Biochemist: An aspartate stands out at this site, sitting on a target loop with both an arginine and a lysine of the starting binder reaching for it. The target is a transcriptional regulator from Planctomycetia, possibly just one domain, and the binder is a nanobody, numbered sequentially along its chain.

Target: MTTFGKRLRELRKERDLSQKALAEKVAINFTYLSKIETERLDFAQFPSEELICKLASVLDTDKDELLILAKKIPAKIKERVFERPEVFAALADCDDKTLDSLISQIGKPHRKKLKTV

Starting nanobody: QVQLVESGGGLVQAGGSLRLSCTASGRTSSSYNYAWFRQAPGKEREFLATVFTLNGRPYYMDSVKGRFTISRDKGKNTVYLQMDSLKPEDTAVYYCTAGKGFSREVDYWGQGTQVTVSS

The predicted pose of the binder on its target:
């Protein structure tokens, strides 16, 4: 897995945005953004979930990816953990082979989007 | 706005192989998760496989596990479906999709490519 800083830099470059332009769009200091991307932050300076979501929105990218790289749990997953803690406790003890087997048994998505014609 | 174009479909004998390709264009992102679905005549669209961008892990439905392999060329916004040991029941229109997040929700659908497996 890549790091949050490296991934943010990749996604910014995909949009042809300078660090300065991105910092302006999310209303942060340019030097702060540079430190995020080069991983030169103290723990207390690490981006908030709110800032991470703004970055994902401006870059039109997957906020869940950025949140996980930032060691933050997306709200949908966190809510399910609170509702069914016994399930996640059991999953935490599973090896990767068992997790892969479980995933292949999961059927249809929770929510279906039909193709519009 | 993202557009997905599938290719590589066609007619193949049972037991044969095909490789489908899907190329994304427009306002793409390396953060999209790509998936393959199919729809046989008279049936609902069926999710087949996806690969997560975050950790590169593929997963497959039991109906295709061991026969189909999904892969991705991150640098070219292209995803592949290698289909081996094809059976007549694999006959369908195959769709490439793109979406964000960990769910199998679909933000964009391709036009589809026909795969026909003869006896």
């Amino acid at each position: 897995m890549t790091t949050f800083g490296k991934r943010l830099r990749e996604l910014r470059k995909e949009r042809d945005l300078s660090q300065k332009a991105l910092a302006e769009k999310v209303a942060i200091n340019f030097t702060y953004l540079s430190k995020i991307e080069t991983e030169r932050l103290d723990f207390a300076q690490f981006p908030s979930e709110e800032l991470i979501c703004k970055l994902a929105s401006v870059l039109d990218t997957d906020k869940d990816e950025l949140l996980i790289l930032a060691k933050k749990i997306p709200a949908k997953i966190k809510e399910r953990v609170f509702e069914r803690p016994e399930v996640f406790a059991a999953l935490a003890d599973c090896d990767d082979k068992t997790l892969d087997s479980l995933i292949s048994q999961i059927g249809k998505p929770h929510r279906k989007k039909l193709k519009t014609v | 706005q993202v557009q997905l174009v599938e290719s590589g479909g066609g007619l193949v004998q049972a037991g044969g192989s095909l490789r489908l390709s899907c190329t994304a264009s427009g306002r793409t992102s390396s953060s999209y998760n790509y998936a393959w679905f199919r729809q046989a005549p008279g049936k609902e669209r069926e999710f087949l496989a996806t690969v997560f961008t975050l950790n590169g892990r593929p997963y497959y439905m039991d109906s295709v596990k061991g026969r189909f392999t999904i892969s991705r060329d991150k640098g070219k916004n292209t995803v592949y479906l290698q289909m081996d040991s094809l059976k007549p029941e694999d006959t369908a229109v195959y769709y490439c999709t793109a979406g964000k997040g960990f769910s199998r929700e679909v933000d964009y659908w391709g036009q589809g490519t026909q795969v026909t497996v003869s006896s």

Structural biologist: That is the target's Asp60. The nanobody's CDR1 lies near it and along the helix carrying Arg7, Glu14 and Arg15. CDR2 and CDR3 meet the helix with Ile68, and both also reach the target's C-terminal region. All structures here are computed, and binding changes reflect a prediction model's assessment of each interface, with nothing measured. Each trial is compared with the best design so far, the template.

Biochemist: What does S31K+R57S do, with one swap in CDR1 and one in CDR2?

Structural biologist: It is expected to hurt binding. Ser31 hydrogen-bonds to the backbone of the target's Asp62, whereas lysine turns to Asp60 and forms a salt bridge. The pose shifts, and the binder's Arg27 loses its own bridge to Asp60. Meanwhile, serine at 57 gives up the arginine's bridges to the target's Asp96 and Asp100. Either swap could be responsible.

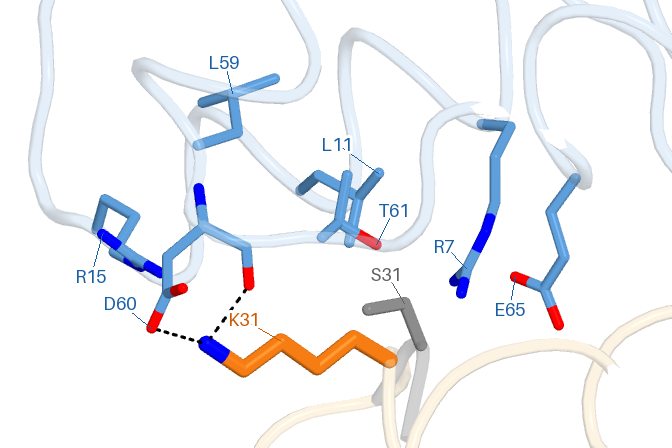
S31K near Asp60 and Thr61, with the old side chain gray, the new one orange and target residues blue. Only one of the repeated predictions is pictured each time, with dashes for its possible hydrogen bonds; some don't hold up in repeat predictions, and the text doesn't count them.

Biochemist: And T28M, in CDR1?

Structural biologist: Binding is expected to stay about the same. Thr28 uses its backbone to hydrogen-bond with the target's Arg15, while methionine rests against that arginine in a shifted pose. Packing may make up for the lost bond. The template stays.

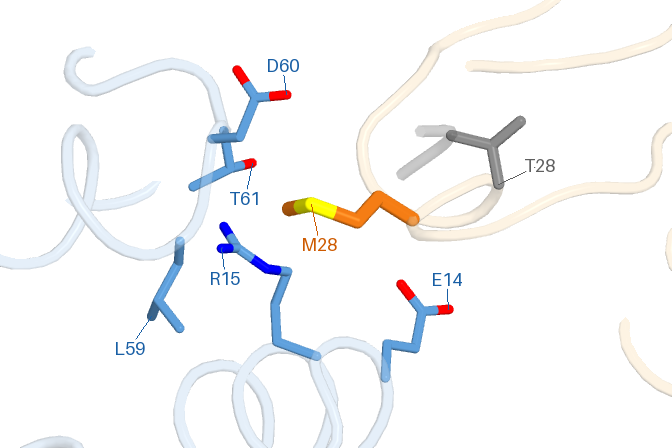
T28M beside the target's Glu14, Arg15 and Asp60.

Biochemist: How about its neighbor, with R27W?

Structural biologist: No real change is expected. Arg27 pairs with the target's Asp60 but also lies against the positively charged Arg15. Tryptophan finds no lasting partner, and the binder resettles. Removing an attraction and a repulsion together may roughly cancel out.

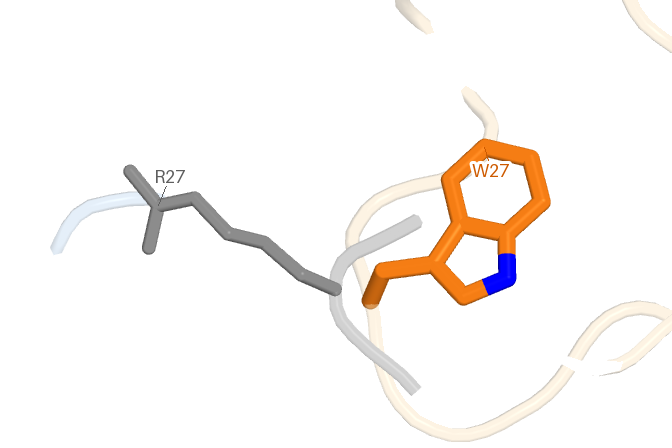
R27W with the old binder laid onto the new pose, where no target residue is close enough to be drawn.

Biochemist: What happens with L54V in CDR2?

Structural biologist: That is expected to hurt. Leu54 nestles against a hydrophobic patch made of the target's Met1, Ile68 and Leu69. Valine, a carbon shorter, contacts Glu65 instead as the pose moves. I infer that it lacks the reach to cover the patch.

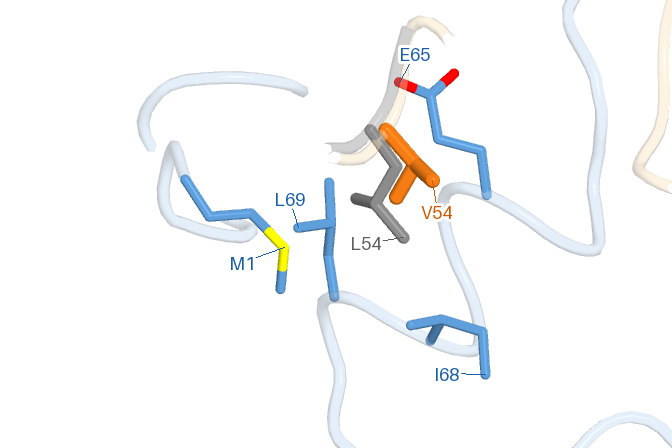
L54V among the target's Met1, Glu65, Ile68 and Leu69.

Biochemist: Back in CDR1, what about S31V alone?

Structural biologist: It is expected to hurt badly. Valine has no hydroxyl to offer the backbone of the target's Asp62, and it puts a greasy branch against a polar loop. That may be the trouble, but the model cannot place this binder reliably, so there are no new contacts to inspect.

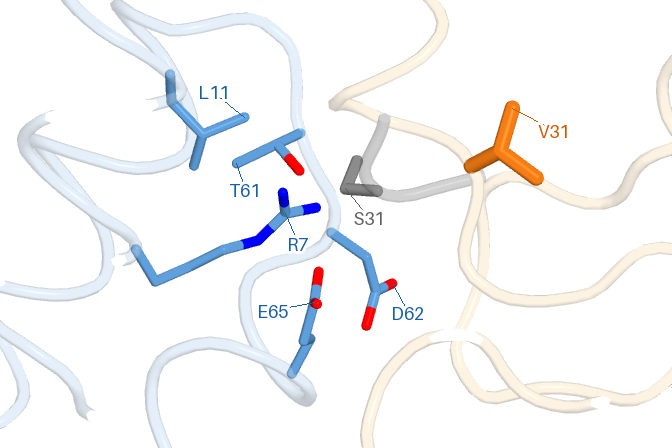
S31V near the target's Thr61, Asp62 and Glu65.

Biochemist: And S31V+F102Q, which adds a CDR3 swap?

Structural biologist: This pair is also expected to hurt severely, and no dependable pose emerges. Phe102 lies against the target's Asp64 and Ile68, and glutamine would be a more polar neighbor for the isoleucine. Since S31V is so damaging alone, we learn only that F102Q does not rescue it.

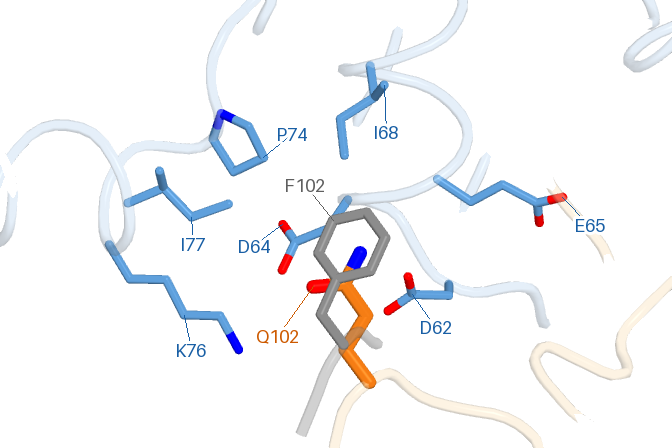
F102Q near the target's Asp64, Glu65 and Ile68.

Biochemist: What about S31V+G101W?

Structural biologist: Again the swaps are expected to hurt a great deal. Gly101 in CDR3 makes a backbone hydrogen bond to the target's Asp62, and tryptophan might crowd that close approach. But the binder's position is uncertain, and S31V could account for the whole loss.

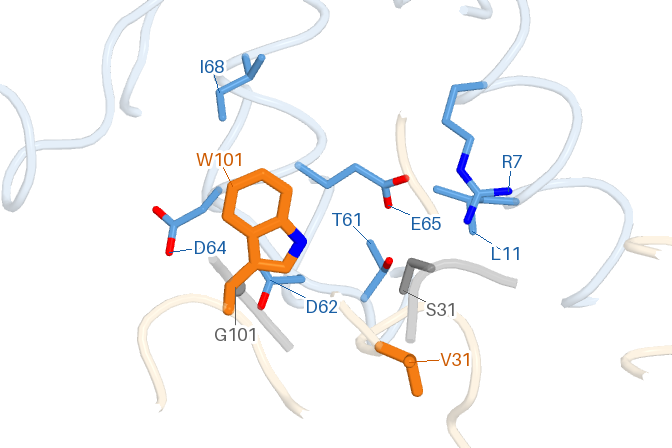
G101W+S31V around the target's Thr61, Asp62 and Asp64.

Biochemist: Further along CDR3, how does E105Y fare?

Structural biologist: It is expected to make little difference. Glu105's salt bridge to the target's Arg111 gives way to a tyrosine leaning on Lys112, and the binder's Trp109 picks up the target's Leu114. Packing seems able to replace a charge pair on this tail. We still have the starting template.

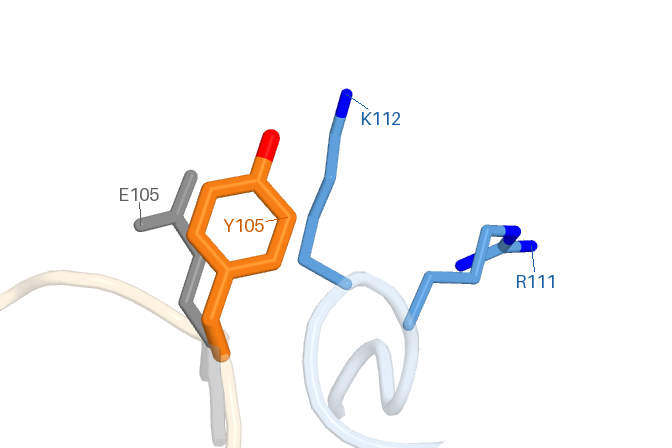
E105Y beside the target's Arg111 and Lys112.

Biochemist: What does T28D do?

Structural biologist: Binding is expected to suffer. The backbone bond to the target's Arg15 disappears, and in the shifted pose the new carboxylate sits near Asp60. Repulsion between the acids is a likely cause, and it would explain why neutral methionine is tolerated here.

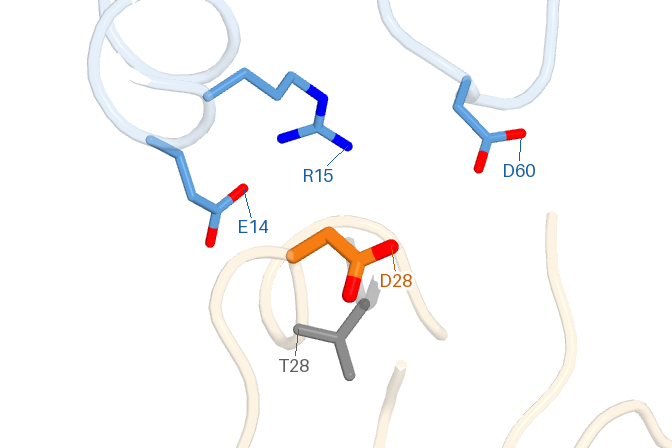
T28D near the target's Glu14, Arg15 and Asp60.

Biochemist: And F102L+S103I, side by side in CDR3?

Structural biologist: The expected effect is about neutral. Leucine leaves the phenylalanine's place on the target's Asp64 and Ile68 and settles against Ile77. Ser103 only grazes the target's Lys76, and isoleucine makes no consistent contact. In this pairing, at least, an aromatic ring at 102 looks dispensable.

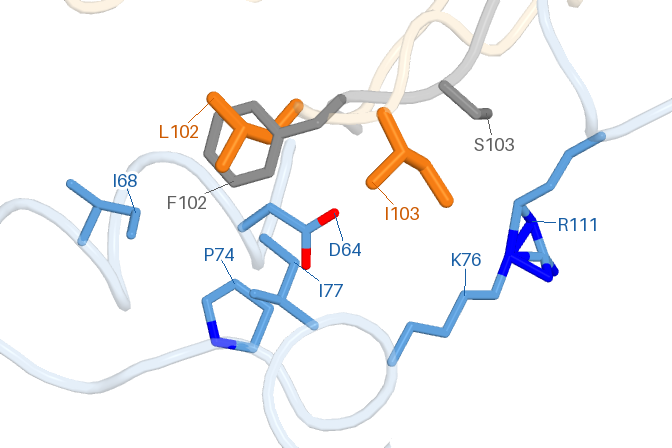
F102L+S103I near the target's Asp64, Ile68, Lys76 and Ile77.

Biochemist: What of L54D in CDR2?

Structural biologist: It is expected to hurt sharply. Leucine's hold on the target's Met1, Ile68 and Leu69 is replaced by no arrangement the model trusts. Presumably a short, charged side chain is costly to bury on that patch, especially with the target's Glu65 nearby.

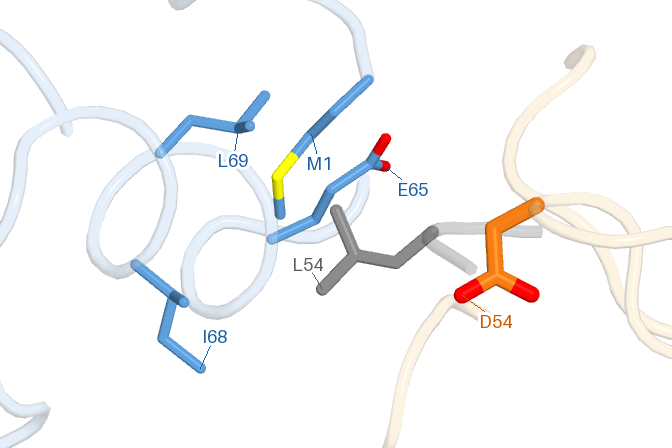
L54D near the target's Met1, Glu65, Ile68 and Leu69.

Biochemist: And L54I at the same position?

Structural biologist: That is expected to leave binding much as it is, so the template stands. The pose adjusts, and isoleucine trades the target's Met1 for Glu65 while keeping Ile68 and Leu69. Taken with valine and aspartate, this suggests that the position needs a hydrophobic side chain large enough to cover those last two residues.

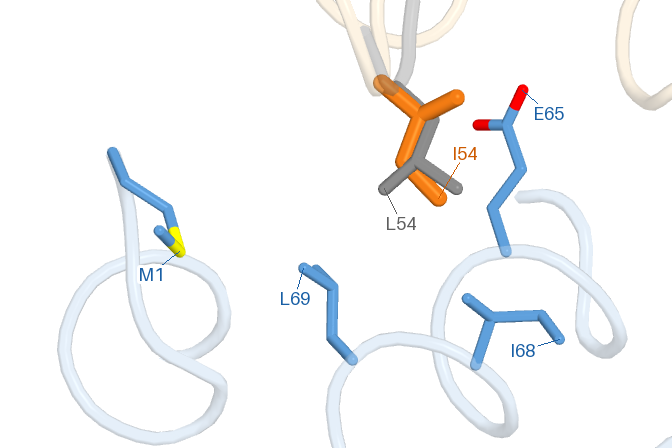
L54I among the target's Met1, Glu65, Ile68 and Leu69.

Biochemist: How does S29Y+S31N work out in CDR1?

Structural biologist: Together they are expected to hurt. Ser29 lightly brushes the target around Glu14, Arg15 and Asp60, while tyrosine only skims Glu14. Asn31 bonds to the backbone of the target's Leu59 and Asp60 instead of Asp62. The pose moves, and the binder's Ser30 loses its backbone bond to Glu14. Larger side chains may unseat this loop, though I cannot say which matters more.

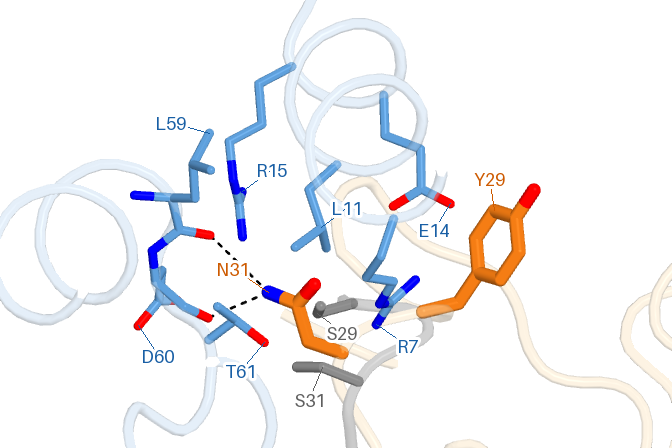
S31N+S29Y near the target's Glu14, Leu59, Asp60 and Thr61.

Biochemist: And T28I+S30N, in the same loop?

Structural biologist: This combination is expected to hurt greatly. In the template, Thr28 bonds to the target's Arg15, and Ser30 engages Arg7 and Glu14 through both backbone and side chain. The variant has no credible pose, so the contacts cannot tell us why, or which swap is to blame.

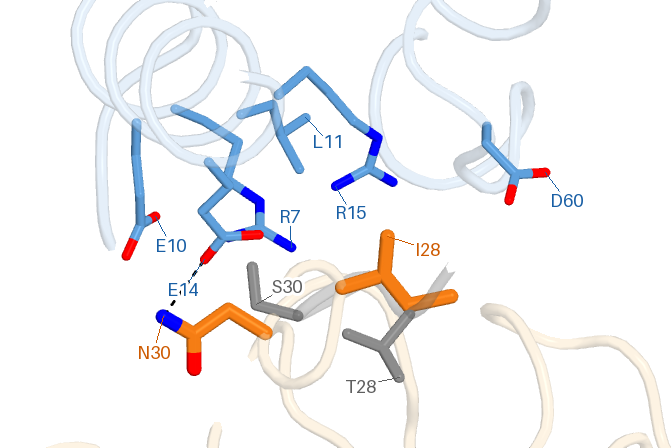
S30N+T28I near the target's Arg7, Glu14 and Arg15.

Biochemist: What about T28N+Y59L, across CDR1 and CDR2?

Structural biologist: The pair is expected to help, and it becomes the template. Asn28 gives up the threonine's backbone bond but lies against the target's Arg15 and hydrogen-bonds to Asp60. Unlike aspartate, its neutral amide can donate a bond to that acid. Leu59 keeps the tyrosine's contact with the target's Ile103.

As the pose shifts, the binder's Arg27 leaves Arg15 and Asp60 for the target's Asp16, its Ser29 bonds to Glu14 and its Asn33 to Glu65. Neither swap appears alone, so the credit is shared.

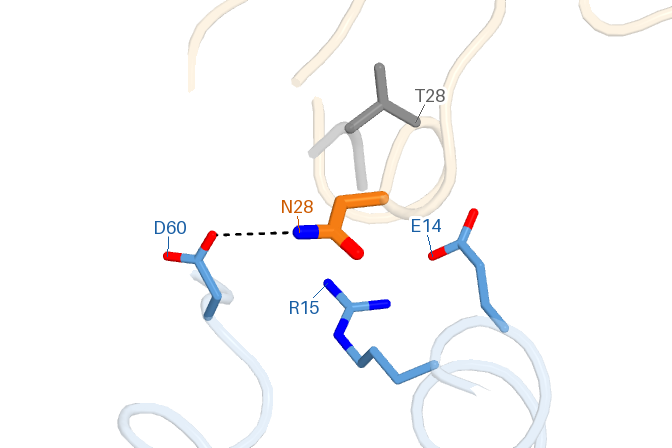
T28N beside the target's Glu14, Arg15 and Asp60.

Biochemist: On that template, what does T53W do in CDR2?

Structural biologist: It is expected to help as well, and is carried forward. Thr53 hardly reaches the target's Arg7, whereas tryptophan lies against Arg7, Glu65 and Leu69 and hydrogen-bonds to Glu65. A broad ring with an NH donor seems well suited to this partly greasy, partly charged surface. The binder's Lys74 also gains a salt bridge to the target's Glu10, and its Gly101 a backbone bond to Glu65, although its Ser30 loses the side-chain bond to Arg7.

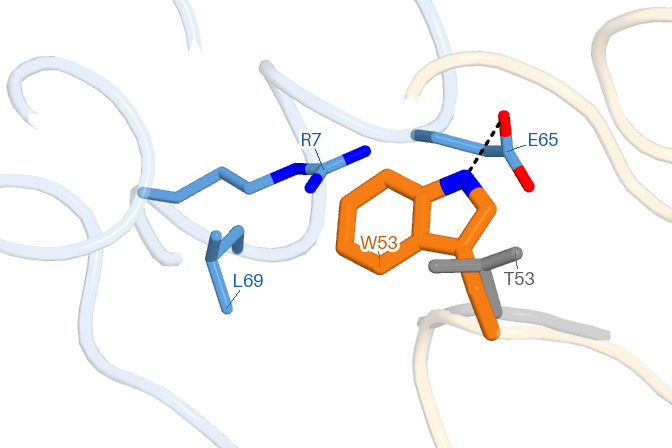
T53W with the target's Arg7, Glu65 and Leu69.

Biochemist: And S30L, back in CDR1?

Structural biologist: Binding is expected to benefit, so this swap joins the template. Leucine gives up the serine's hydroxyl bond to the target's Glu14 but keeps the backbone bonds to Arg7 and Glu14, and it stretches along Glu10 and Glu14. Glutamates have nonpolar stems, and covering them is probably worth more here than the hydroxyl.

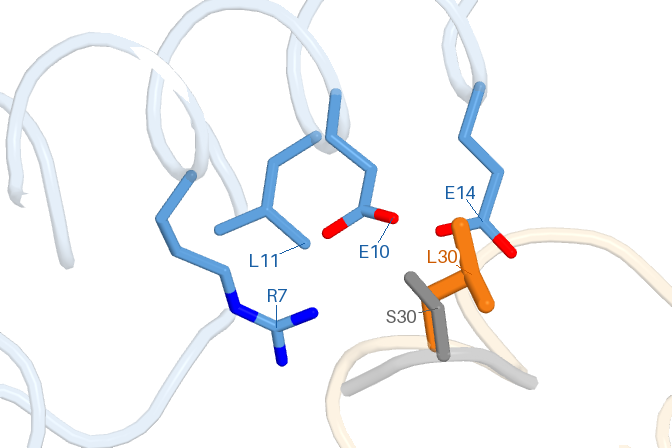
S30L near the target's Arg7, Glu10, Leu11 and Glu14.

Biochemist: What happens with N28Y+F102Y?

Structural biologist: They are expected to hurt, and the template is unchanged. Asn28 by now hydrogen-bonds to both Arg15 and Asp60 of the target, and tyrosine merely rests on them. Tyr102 keeps the phenylalanine's contacts with the target's Glu65 and Ile68 but loses Asp64, and the binder's Leu54 slips off Met1. The missing hydrogen bonds are a plausible cause, but the trial does not separate the swaps.

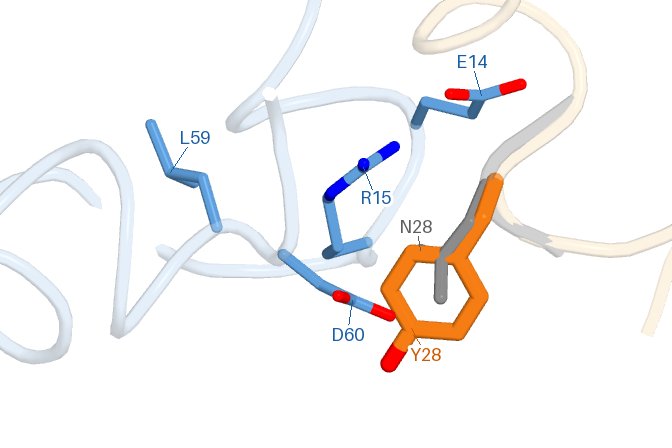
N28Y beside the target's Glu14, Arg15 and Asp60.

Biochemist: And K100N in CDR3?

Structural biologist: It is expected to hurt heavily. Lys100 lies along the target's Asp60, forming a salt bridge with its side chain and a hydrogen bond with its backbone. Asparagine, shorter and uncharged, bonds to the backbone of the target's Asp62 instead. The binder's Ser31 also loses the bonds it makes in this template to Arg15 and the Asp60 backbone. The lysine therefore seems both to pair with the acid and to help hold CDR1 in place.

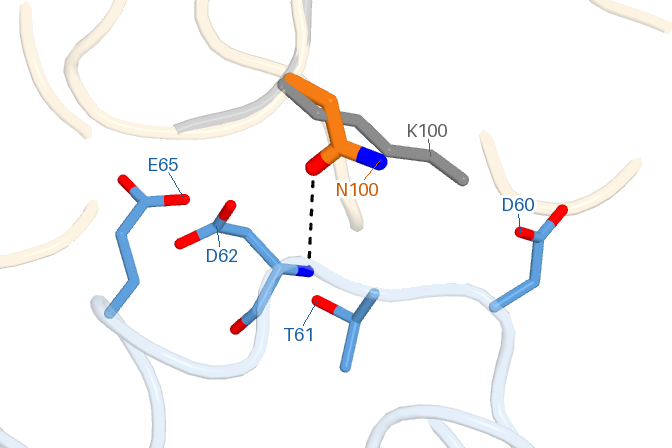
K100N near the target's Asp60, Thr61 and Asp62.

Biochemist: Which design comes out best overall?

Structural biologist: The one carrying T28N+S30L+T53W+Y59L. It is predicted to bind far better than the starting nanobody, and its interface is modelled with confidence.

Final nanobody: QVQLVESGGGLVQAGGSLRLSCTASGRNSLSYNYAWFRQAPGKEREFLATVFWLNGRPLYMDSVKGRFTISRDKGKNTVYLQMDSLKPEDTAVYYCTAGKGFSREVDYWGQGTQVTVSS

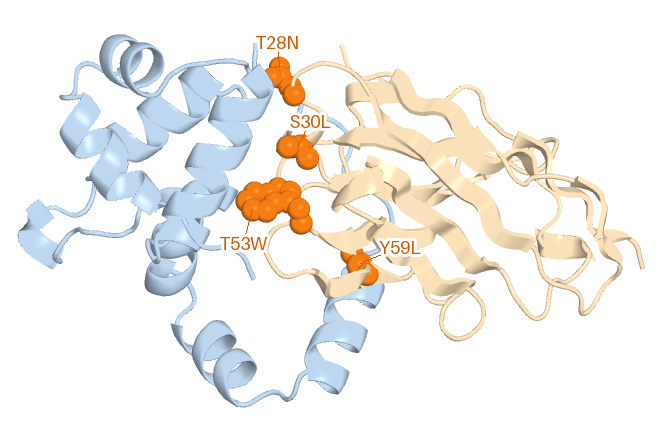
The whole final complex, with the target pale blue, the binder pale orange and side chains that differ from the start as orange spheres.

Biochemist: So what does this target want from a binder?

Structural biologist: Around the target's Asp60, the predictions favor a long, positive side chain at binder position 100 and a small, polar serine at 31. A neutral amide at 28 fits between the target's Arg15 and Asp60, though its gain comes together with leucine at 59, against Ile103.

On the helices, they favor leucine at 30 along the target's Glu10 and Glu14, tryptophan at 53 across Arg7, Glu65 and Leu69, and leucine or isoleucine at 54 on Ile68 and Leu69. Binder positions 27 and 105, and 102 with 103, look more forgiving on the starting design.

They argue against an acid at 28, valine at 31, an undersized or acidic side chain at 54, and trading Lys100 for a short, neutral residue.